# Side-chain swaps in a minibinder against a Devosia TfoX N-terminal domain-containing protein

The target is a TfoX N-terminal domain-containing protein from an unclassified Devosia.

Target sequence: MTSMIEGTDRLRDILGDDPNIAEKKMFGGVAFMLNGNMLCGYTNKGKLMVRVGKELEAEARKLPGAQDMDFTGKKMGGMLFVDEAALEDDAALNQWIALATKFVGALPPK

Starting binder sequence: DEEEELKEIKKKFKEIRKQIKENGFDLDDALMLLAMYAQEYYLGKKRSSKIKKIFKEKREEIVKEFQ

Computed backbone of the complex, before any changes:
């Protein structure tokens, strides 16, 4: 089971000290921003969230662990939760972050 | 009790709107922020139809602000 603190540290290791990456604490979780656009984060319940965009969603859903982000009765396209059991391997986490970075990195900077 | 929880939820949504405005978040950023909040309140808990309705209503209010 991945804690929010443990998951956030793993993301820091992957994202490094890139000056285009910023952390924001939000409601007990941490979100990583790439060029001012929300990229990914771990919630206070230890679940990874990723923004892959509607364009990459079909590709992302081929990876193990993809879960709908739908807590208000409406599916949020282009955004996914990832089951923690699928993220035990750093290579798996890297795959998810690479997809999110590909999409978010192409967005206009804010 | 349920009424106190509803008040807390409304207060949290006011804070969410403030964060959206202060940070210049677009709709996608705002929806991801809402998902973080909803995860805190939904995971592992049963919620009354009243609570589910307020979450849905407040989400739609935020979405409309970007139209």
């Amino acid at each position: 089971m991945t804690s929010m603190i443990e998951g956030t540290d793993r993301l820091r290791d992957i994202l490094g000290d890139d000056p285009n990456i910023a952390e924001k604490k939000m409601f007990g979780g941490v979100a990583f921003m790439l060029n001012g656009n929300m990229l990914c984060g771990y919630t206070n319940k230890g679940k990874l969230m990723v923004r892959v965009g509607k364009e990459l969603e079909a590709e992302a859903r081929k990876l193990p662990g993809a879960q709908d982000m739908d807590f208000t009765g409406k599916k949020m396209g282009g955004m996914l939760f990832v089951d923690e059991a699928a993220l035990e391997d750093d290579a798996a986490l890297n795959q998810w972050i690479a997809l999110a970075t590909k999409f978010v990195g192409a967005l206009p900077p804010k | 009790d349920e009424e106190e929880e509803l008040k807390e939820i409304k207060k949290k949504f006011k804070e969410i709107r403030k964060q959206i405005k202060e940070n210049g978040f677009d709709l996608d950023d705002a929806l991801m922020l809402l998902a973080m909040y909803a995860q805190e309140y939904y995971l592992g808990k049963k919620r009354s139809s009243k609570i589910k309705k307020i979450f849905k209503e407040k989400r739609e209010e935020i979405v409309k602000e970007f139209q």

All structures and binding outcomes here come from computational prediction, and none has been measured in an experiment.

## 1. Phenylalanine in place of Tyr42

With phenylalanine in place of the binder's Tyr42, predicted affinity is about the same. This loop tyrosine has no consistent partner, whereas phenylalanine rests against target Thr72. The added contact brings no evident benefit, and the starting design remains the running best.

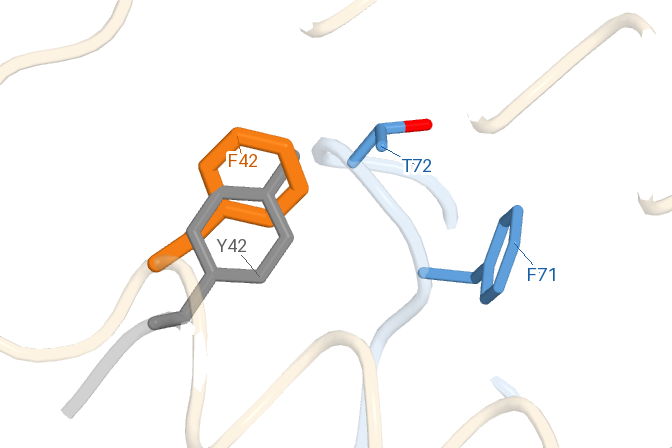
Phenylalanine (orange) in place of binder Tyr42 (gray), with target Phe71 and Thr72 in blue. Only one of the repeated predictions is pictured each time, with dashes for its possible hydrogen bonds; the discussion ignores those that don't recur across predictions.

## 2. Methionine in place of Gln19

Methionine in place of Gln19, in the binder's first helix, leaves predicted affinity essentially level. Glutamine lies against target Phe27, and methionine meets target Met26 instead. The two contacts appear to be of similar value, and the swap is not kept.

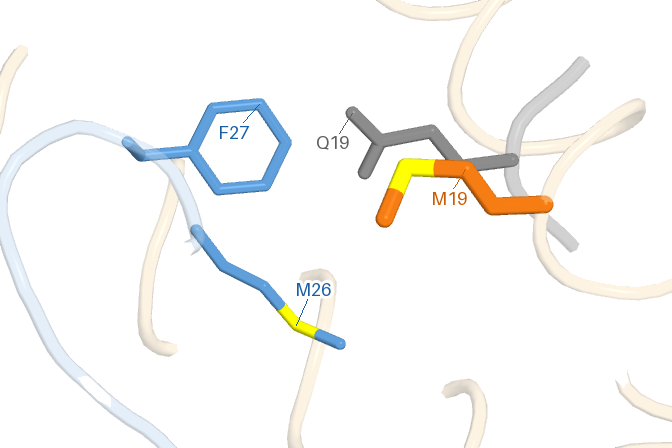
Methionine in place of binder Gln19, with target Met26 and Phe27.

## 3. Tyrosine in place of Met36

The variant with tyrosine in place of Met36, in the binder's second helix, shows little change in predicted affinity and is set aside. Methionine contacts target Met26, Gly29, Val30 and Met49. Tyrosine retains both methionines and trades the others for target Phe27 and Thr43, suggesting that the site can accommodate a ring.

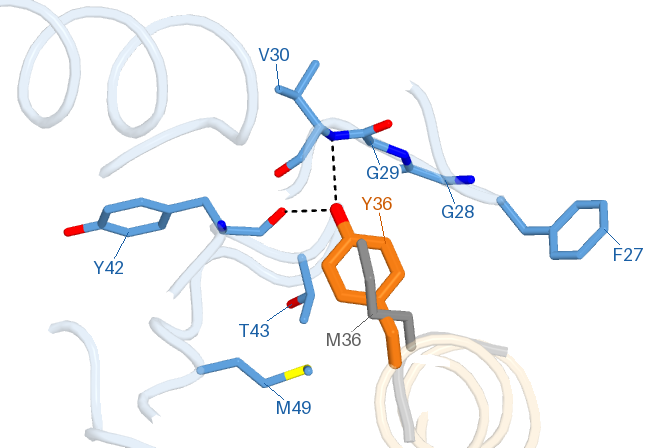
Tyrosine in place of binder Met36, with target Phe27, Gly29, Val30, Thr43 and Met49.

## 4. Tryptophan in place of Asp29

With tryptophan in place of Asp29, in the binder's second helix, predicted affinity falls. Aspartate lies against target Met38, hydrogen-bonds to its backbone and forms salt bridges with target Arg51 and Lys110. The variant cannot be placed reliably, so its contacts are unknown, but a bulky neutral ring probably cannot stand in for the carboxylate.

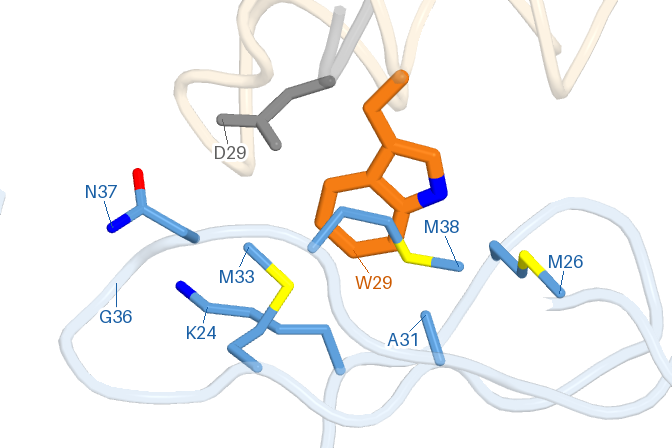
Tryptophan in place of binder Asp29, with target Met26, Met33, Asn37 and Met38.

## 5. Tyrosine in place of Glu40

Tyrosine in place of the binder's Glu40 makes no appreciable difference to predicted affinity. Both side chains contact target Asn44 from the second helix, and tyrosine also reaches target Phe27. The extra aromatic contact seems to add little, and glutamate stays.

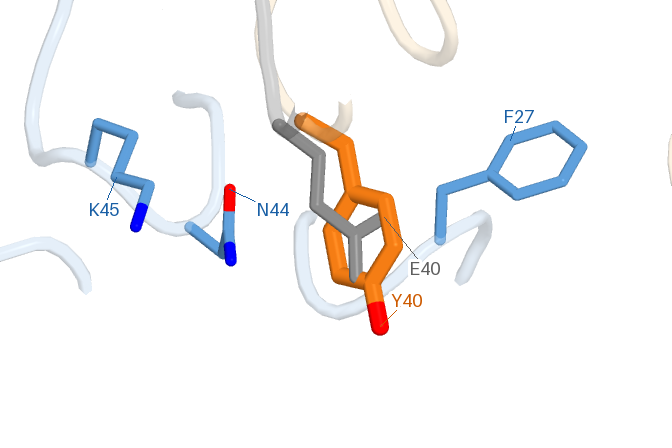
Tyrosine in place of binder Glu40, with target Phe27, Asn44 and Lys45.

## 6. Glycine in place of Tyr42

With glycine in place of the binder's Tyr42, the modelled interface improves, and this variant becomes the running best. Neither residue engages the target consistently, but neighbouring binder Leu43 now meets target Phe71. Glycine allows backbone angles that tyrosine and phenylalanine disfavor, so the loop may settle into a more useful shape.

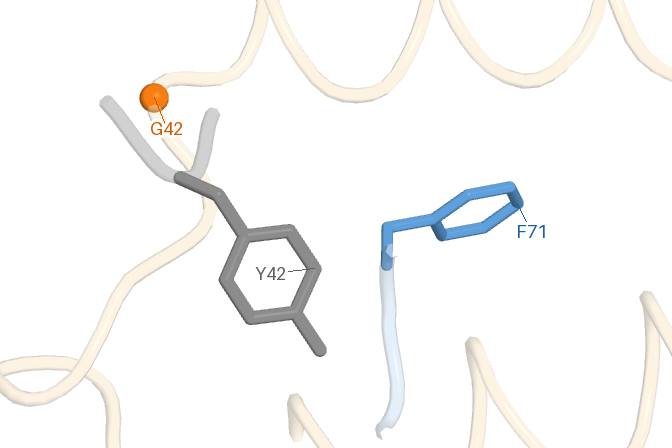
Glycine in place of binder Tyr42, with target Phe71.

## 7. Glycine in place of Asp26

On the Gly42 design, glycine in place of binder Asp26 lowers predicted affinity. Either loop residue only grazes target Lys110. Elsewhere, binder Asn23 loses its hydrogen bond to target Lys24 and binder Gln39 leaves target Thr43, although binder Lys12 gains target Phe27. Flexibility just ahead of the second helix may disturb how the binder sits.

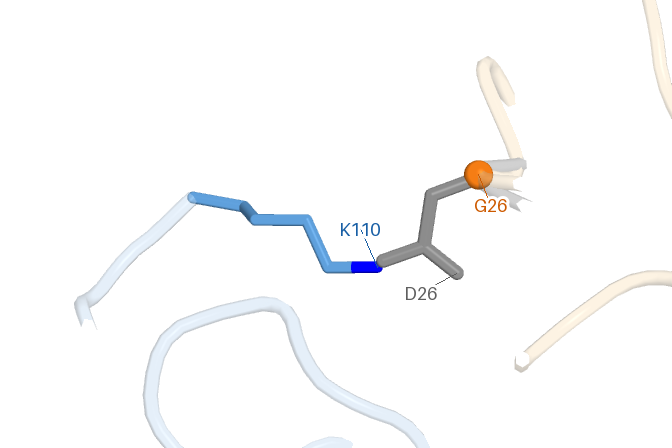
Glycine in place of binder Asp26, with target Lys110 and the earlier binder superimposed on the new pose.

## 8. Alanine in place of Arg59

With alanine in place of Arg59, in the binder's third helix, predicted affinity decreases. Alanine still touches target Phe71, as arginine does, but binder Leu43 loses that ring, while binder Lys12 gains target Phe27. The long arginine side chain may help organize the packing around Phe71, and it is retained.

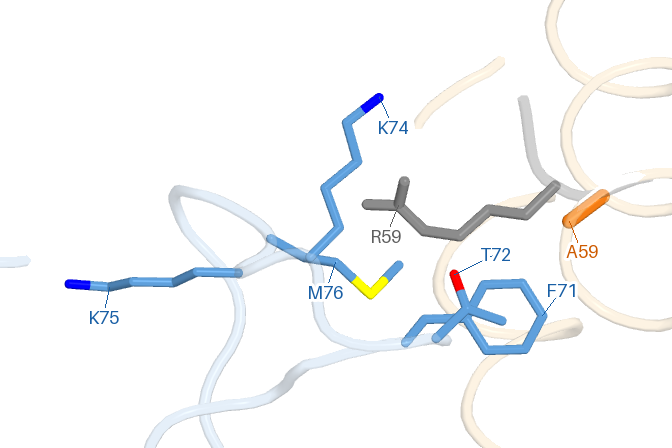
Alanine in place of binder Arg59, with target Phe71, Thr72 and Lys74.

## 9. Glutamate in place of Ala35

Glutamate in place of Ala35, in the binder's second helix, causes the modelled interface to deteriorate. Alanine contacts only target Met69. Glutamate adds target Asp70, Phe71, Thr72 and Met76, with hydrogen bonds to that loop's backbone and to the Thr72 side chain. Burying a charge among nonpolar residues and beside an aspartate plausibly costs more than these contacts return.

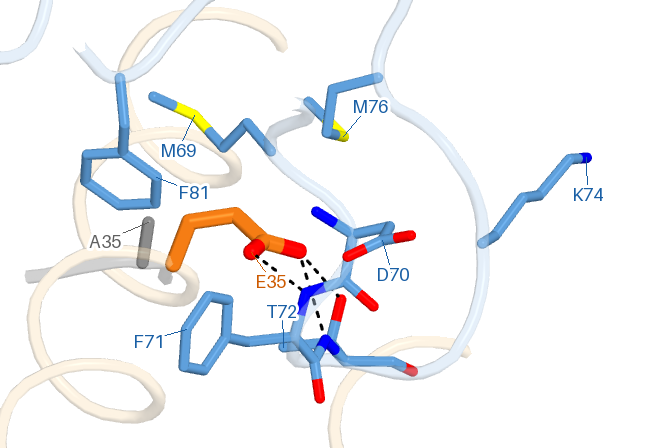
Glutamate in place of binder Ala35, with target Met69, Asp70, Phe71, Thr72 and Met76.

## 10. Phenylalanine in place of Asp29

With phenylalanine in place of the binder's Asp29, predicted affinity falls sharply. As with tryptophan, no dependable bound arrangement emerges. A phenyl ring can reproduce neither aspartate's salt bridges to target Arg51 and Lys110 nor its hydrogen bond to the target's Met38 backbone, which again suggests a need for an acid.

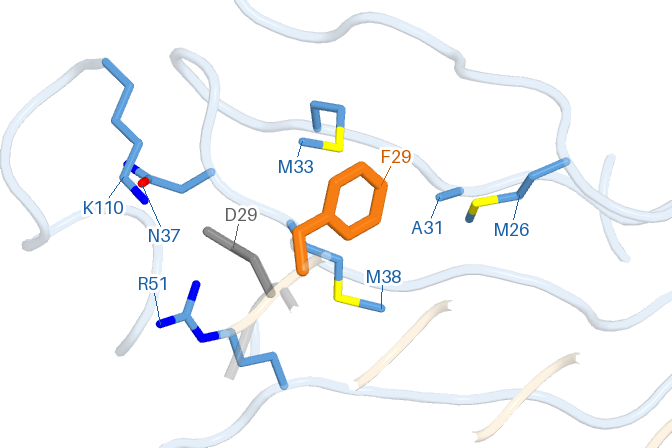
Phenylalanine in place of binder Asp29, with target Met38, Arg51 and Lys110.

## 11. Leucine in place of Phe25

Leucine in place of Phe25, in the loop after the binder's first helix, decreases predicted affinity. Phenylalanine spans target Met26, Met33 and Met38, whereas leucine reaches only Met26. Other contacts are both gained and lost, but poorer coverage of this methionine patch is a likely cause.

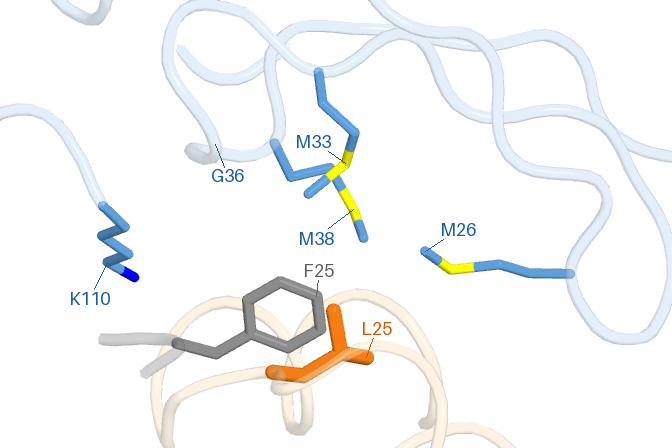
Leucine in place of binder Phe25, with target Met26, Met33 and Met38.

## 12. Leucine in place of Met36

In the variant with leucine in place of binder Met36, the modelled interface deteriorates. Leucine keeps target Met26 and Met49 but gives up Gly29 and Val30. Unlike tyrosine, it finds no replacement partners, so the shorter, branched side chain probably fills the site less well.

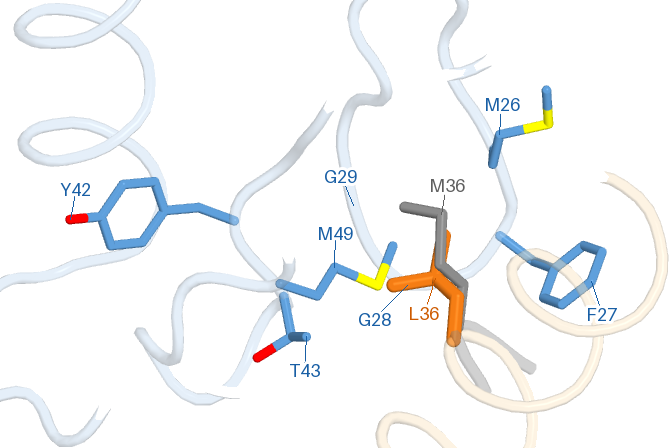
Leucine in place of binder Met36, with target Met26, Gly29 and Met49.

## 13. Phenylalanine in place of Leu31

With phenylalanine in place of Leu31, in the binder's second helix, predicted affinity rises. Leucine contacts target Met76 alone, while the ring also reaches target Met79. Flexible methionine side chains fit well against aromatic faces, which may explain the gain. Binder Gln39 also acquires a backbone hydrogen bond with target Lys45, though binder Leu43 loses target Phe71. Phe31 joins Gly42 in the running best.

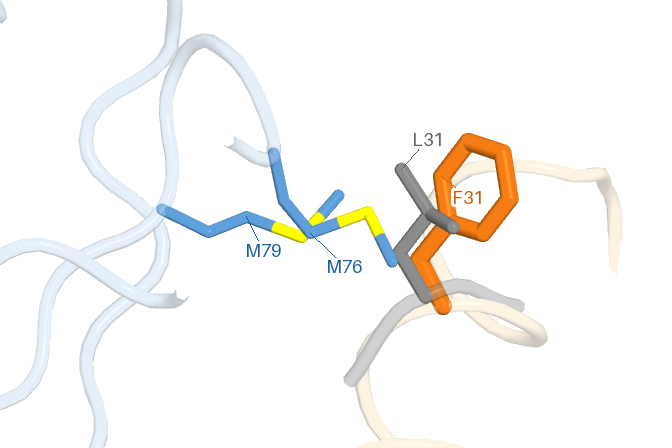
Phenylalanine in place of binder Leu31, with target Met76 and Met79.

## 14. Glutamate in place of Asp29

Glutamate in place of the binder's Asp29 increases predicted affinity and is carried into the running best. It preserves the packing and backbone hydrogen bond at target Met38 and the salt bridges to target Arg51 and Lys110. Binder Asp26 loses its own bridge to Lys110, and binder Lys56 leaves target Thr72. These contacts do not explain the gain, although the longer acid may reach its partners with less strain.

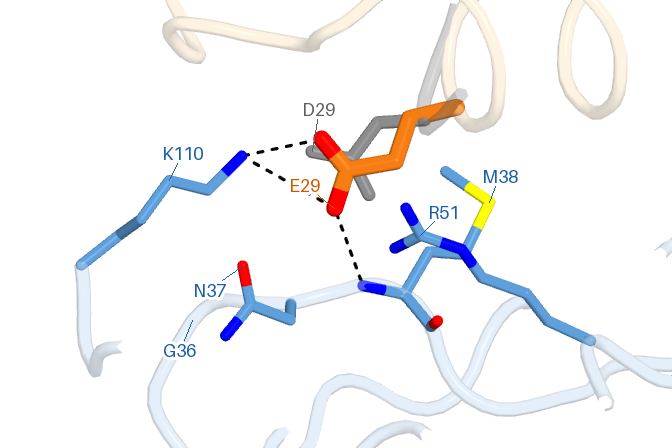
Glutamate in place of binder Asp29, with target Met38, Arg51 and Lys110.

## 15. Leucine in place of Tyr37

With leucine in place of Tyr37, in the binder's second helix, the modelled interface deteriorates severely. Both residues touch target Phe27, but binder Leu33 and Glu40 lose that ring as binder Lys12 and Glu15 pick it up. The hydrogen bond from binder Gln39 to target Thr43 also disappears. Tyrosine may therefore help hold Phe27 against the second helix.

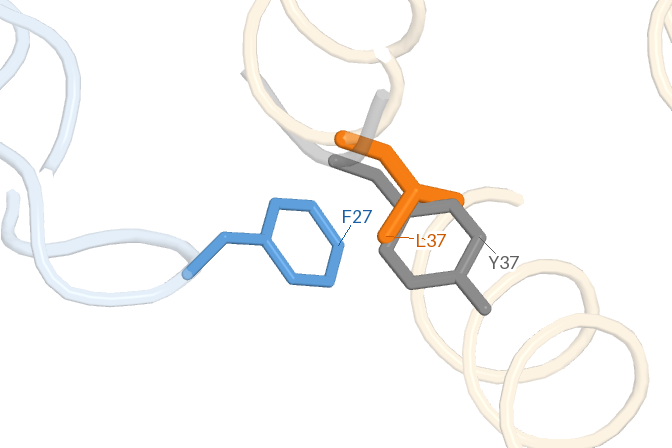
Leucine in place of binder Tyr37, with target Phe27.

## 16. Methionine in place of Leu34

Methionine in place of Leu34, in the binder's second helix, leaves predicted affinity roughly unchanged and is not adopted. Either side chain lies against target Phe71, apparently serving equally well. Binder Phe31 gains target Lys74 and binder Arg59 hydrogen-bonds to the target's Thr72 backbone, without evident benefit.

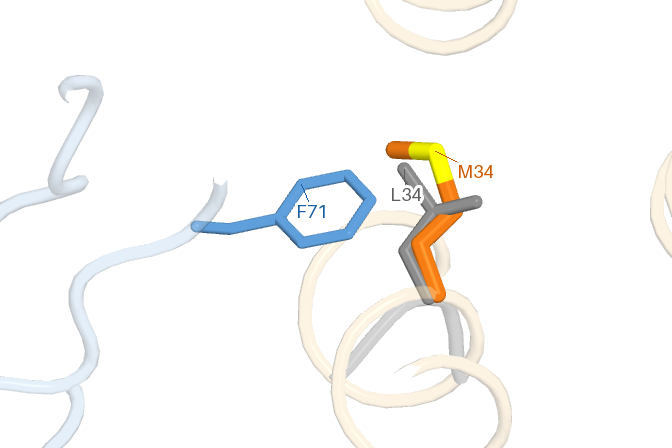
Methionine in place of binder Leu34, with target Phe71.

## 17. Tyrosine in place of Phe25

With tyrosine in place of the binder's Phe25, predicted affinity holds about steady, and the running best stands. Tyrosine gives up target Met26 and Met33, keeps Met38 and hydrogen-bonds to target Lys24. The polar contact may offset the lost packing, and both rings retain the Met38 contact that leucine lacks.

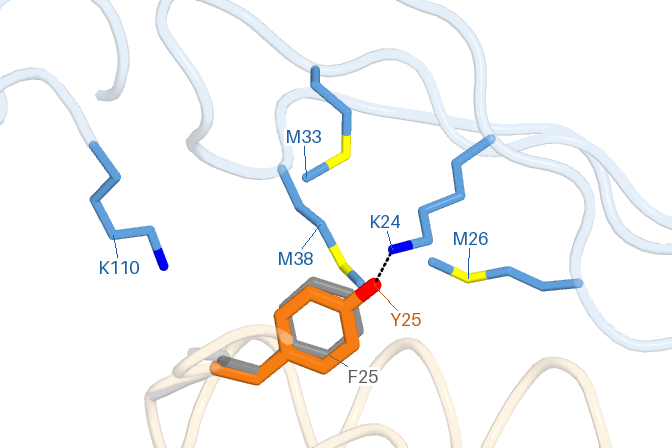
Tyrosine in place of binder Phe25, with target Lys24, Met26, Met33 and Met38.

## Final design and target preferences

The best design overall combines glutamate in place of Asp29, phenylalanine in place of Leu31 and glycine in place of Tyr42. Its predicted affinity is far above that of the start, and its interface is modelled with confidence.

Final binder sequence: DEEEELKEIKKKFKEIRKQIKENGFDLDEAFMLLAMYAQEYGLGKKRSSKIKKIFKEKREEIVKEFQ

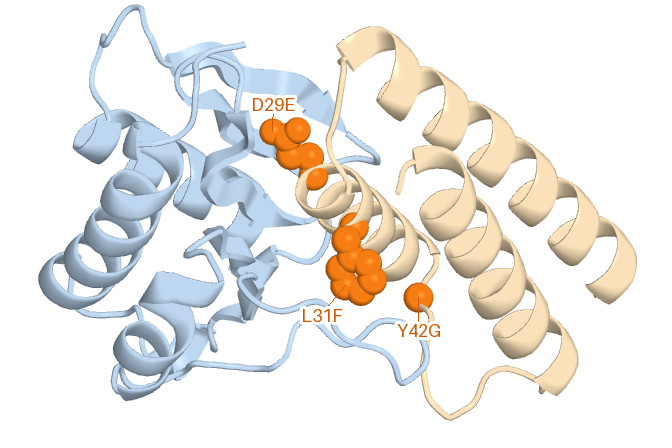
The final complex, with the target pale blue, the binder pale orange and side chains that differ from the start as orange spheres.

The predictions favor a largely nonpolar second helix anchored by an acid at binder position 29, preferably glutamate, facing target Arg51, Lys110 and the Met38 backbone. Binder Asp26 and Asp28 also pair with Arg51.

On the target's methionine-rich surface, they favor aromatic rings at binder positions 25 and 31 and methionine or tyrosine at 36. Binder Met32, Leu33 and Gln39 also line the interface, though no variant tests them. Target Phe27 is better served by tyrosine than leucine at binder position 37. Around target Met69 and Phe71, the favored binder residues are a small alanine at 35, leucine or methionine at 34, arginine at 59 and glycine in the nearby loop at 42.

The binder swaps to avoid, according to the predictions, are bulky aromatics at 29, glutamate at 35, glycine at 26, alanine at 59 and leucine at 25, 36 or 37. Added contacts alone are no assurance of higher predicted affinity.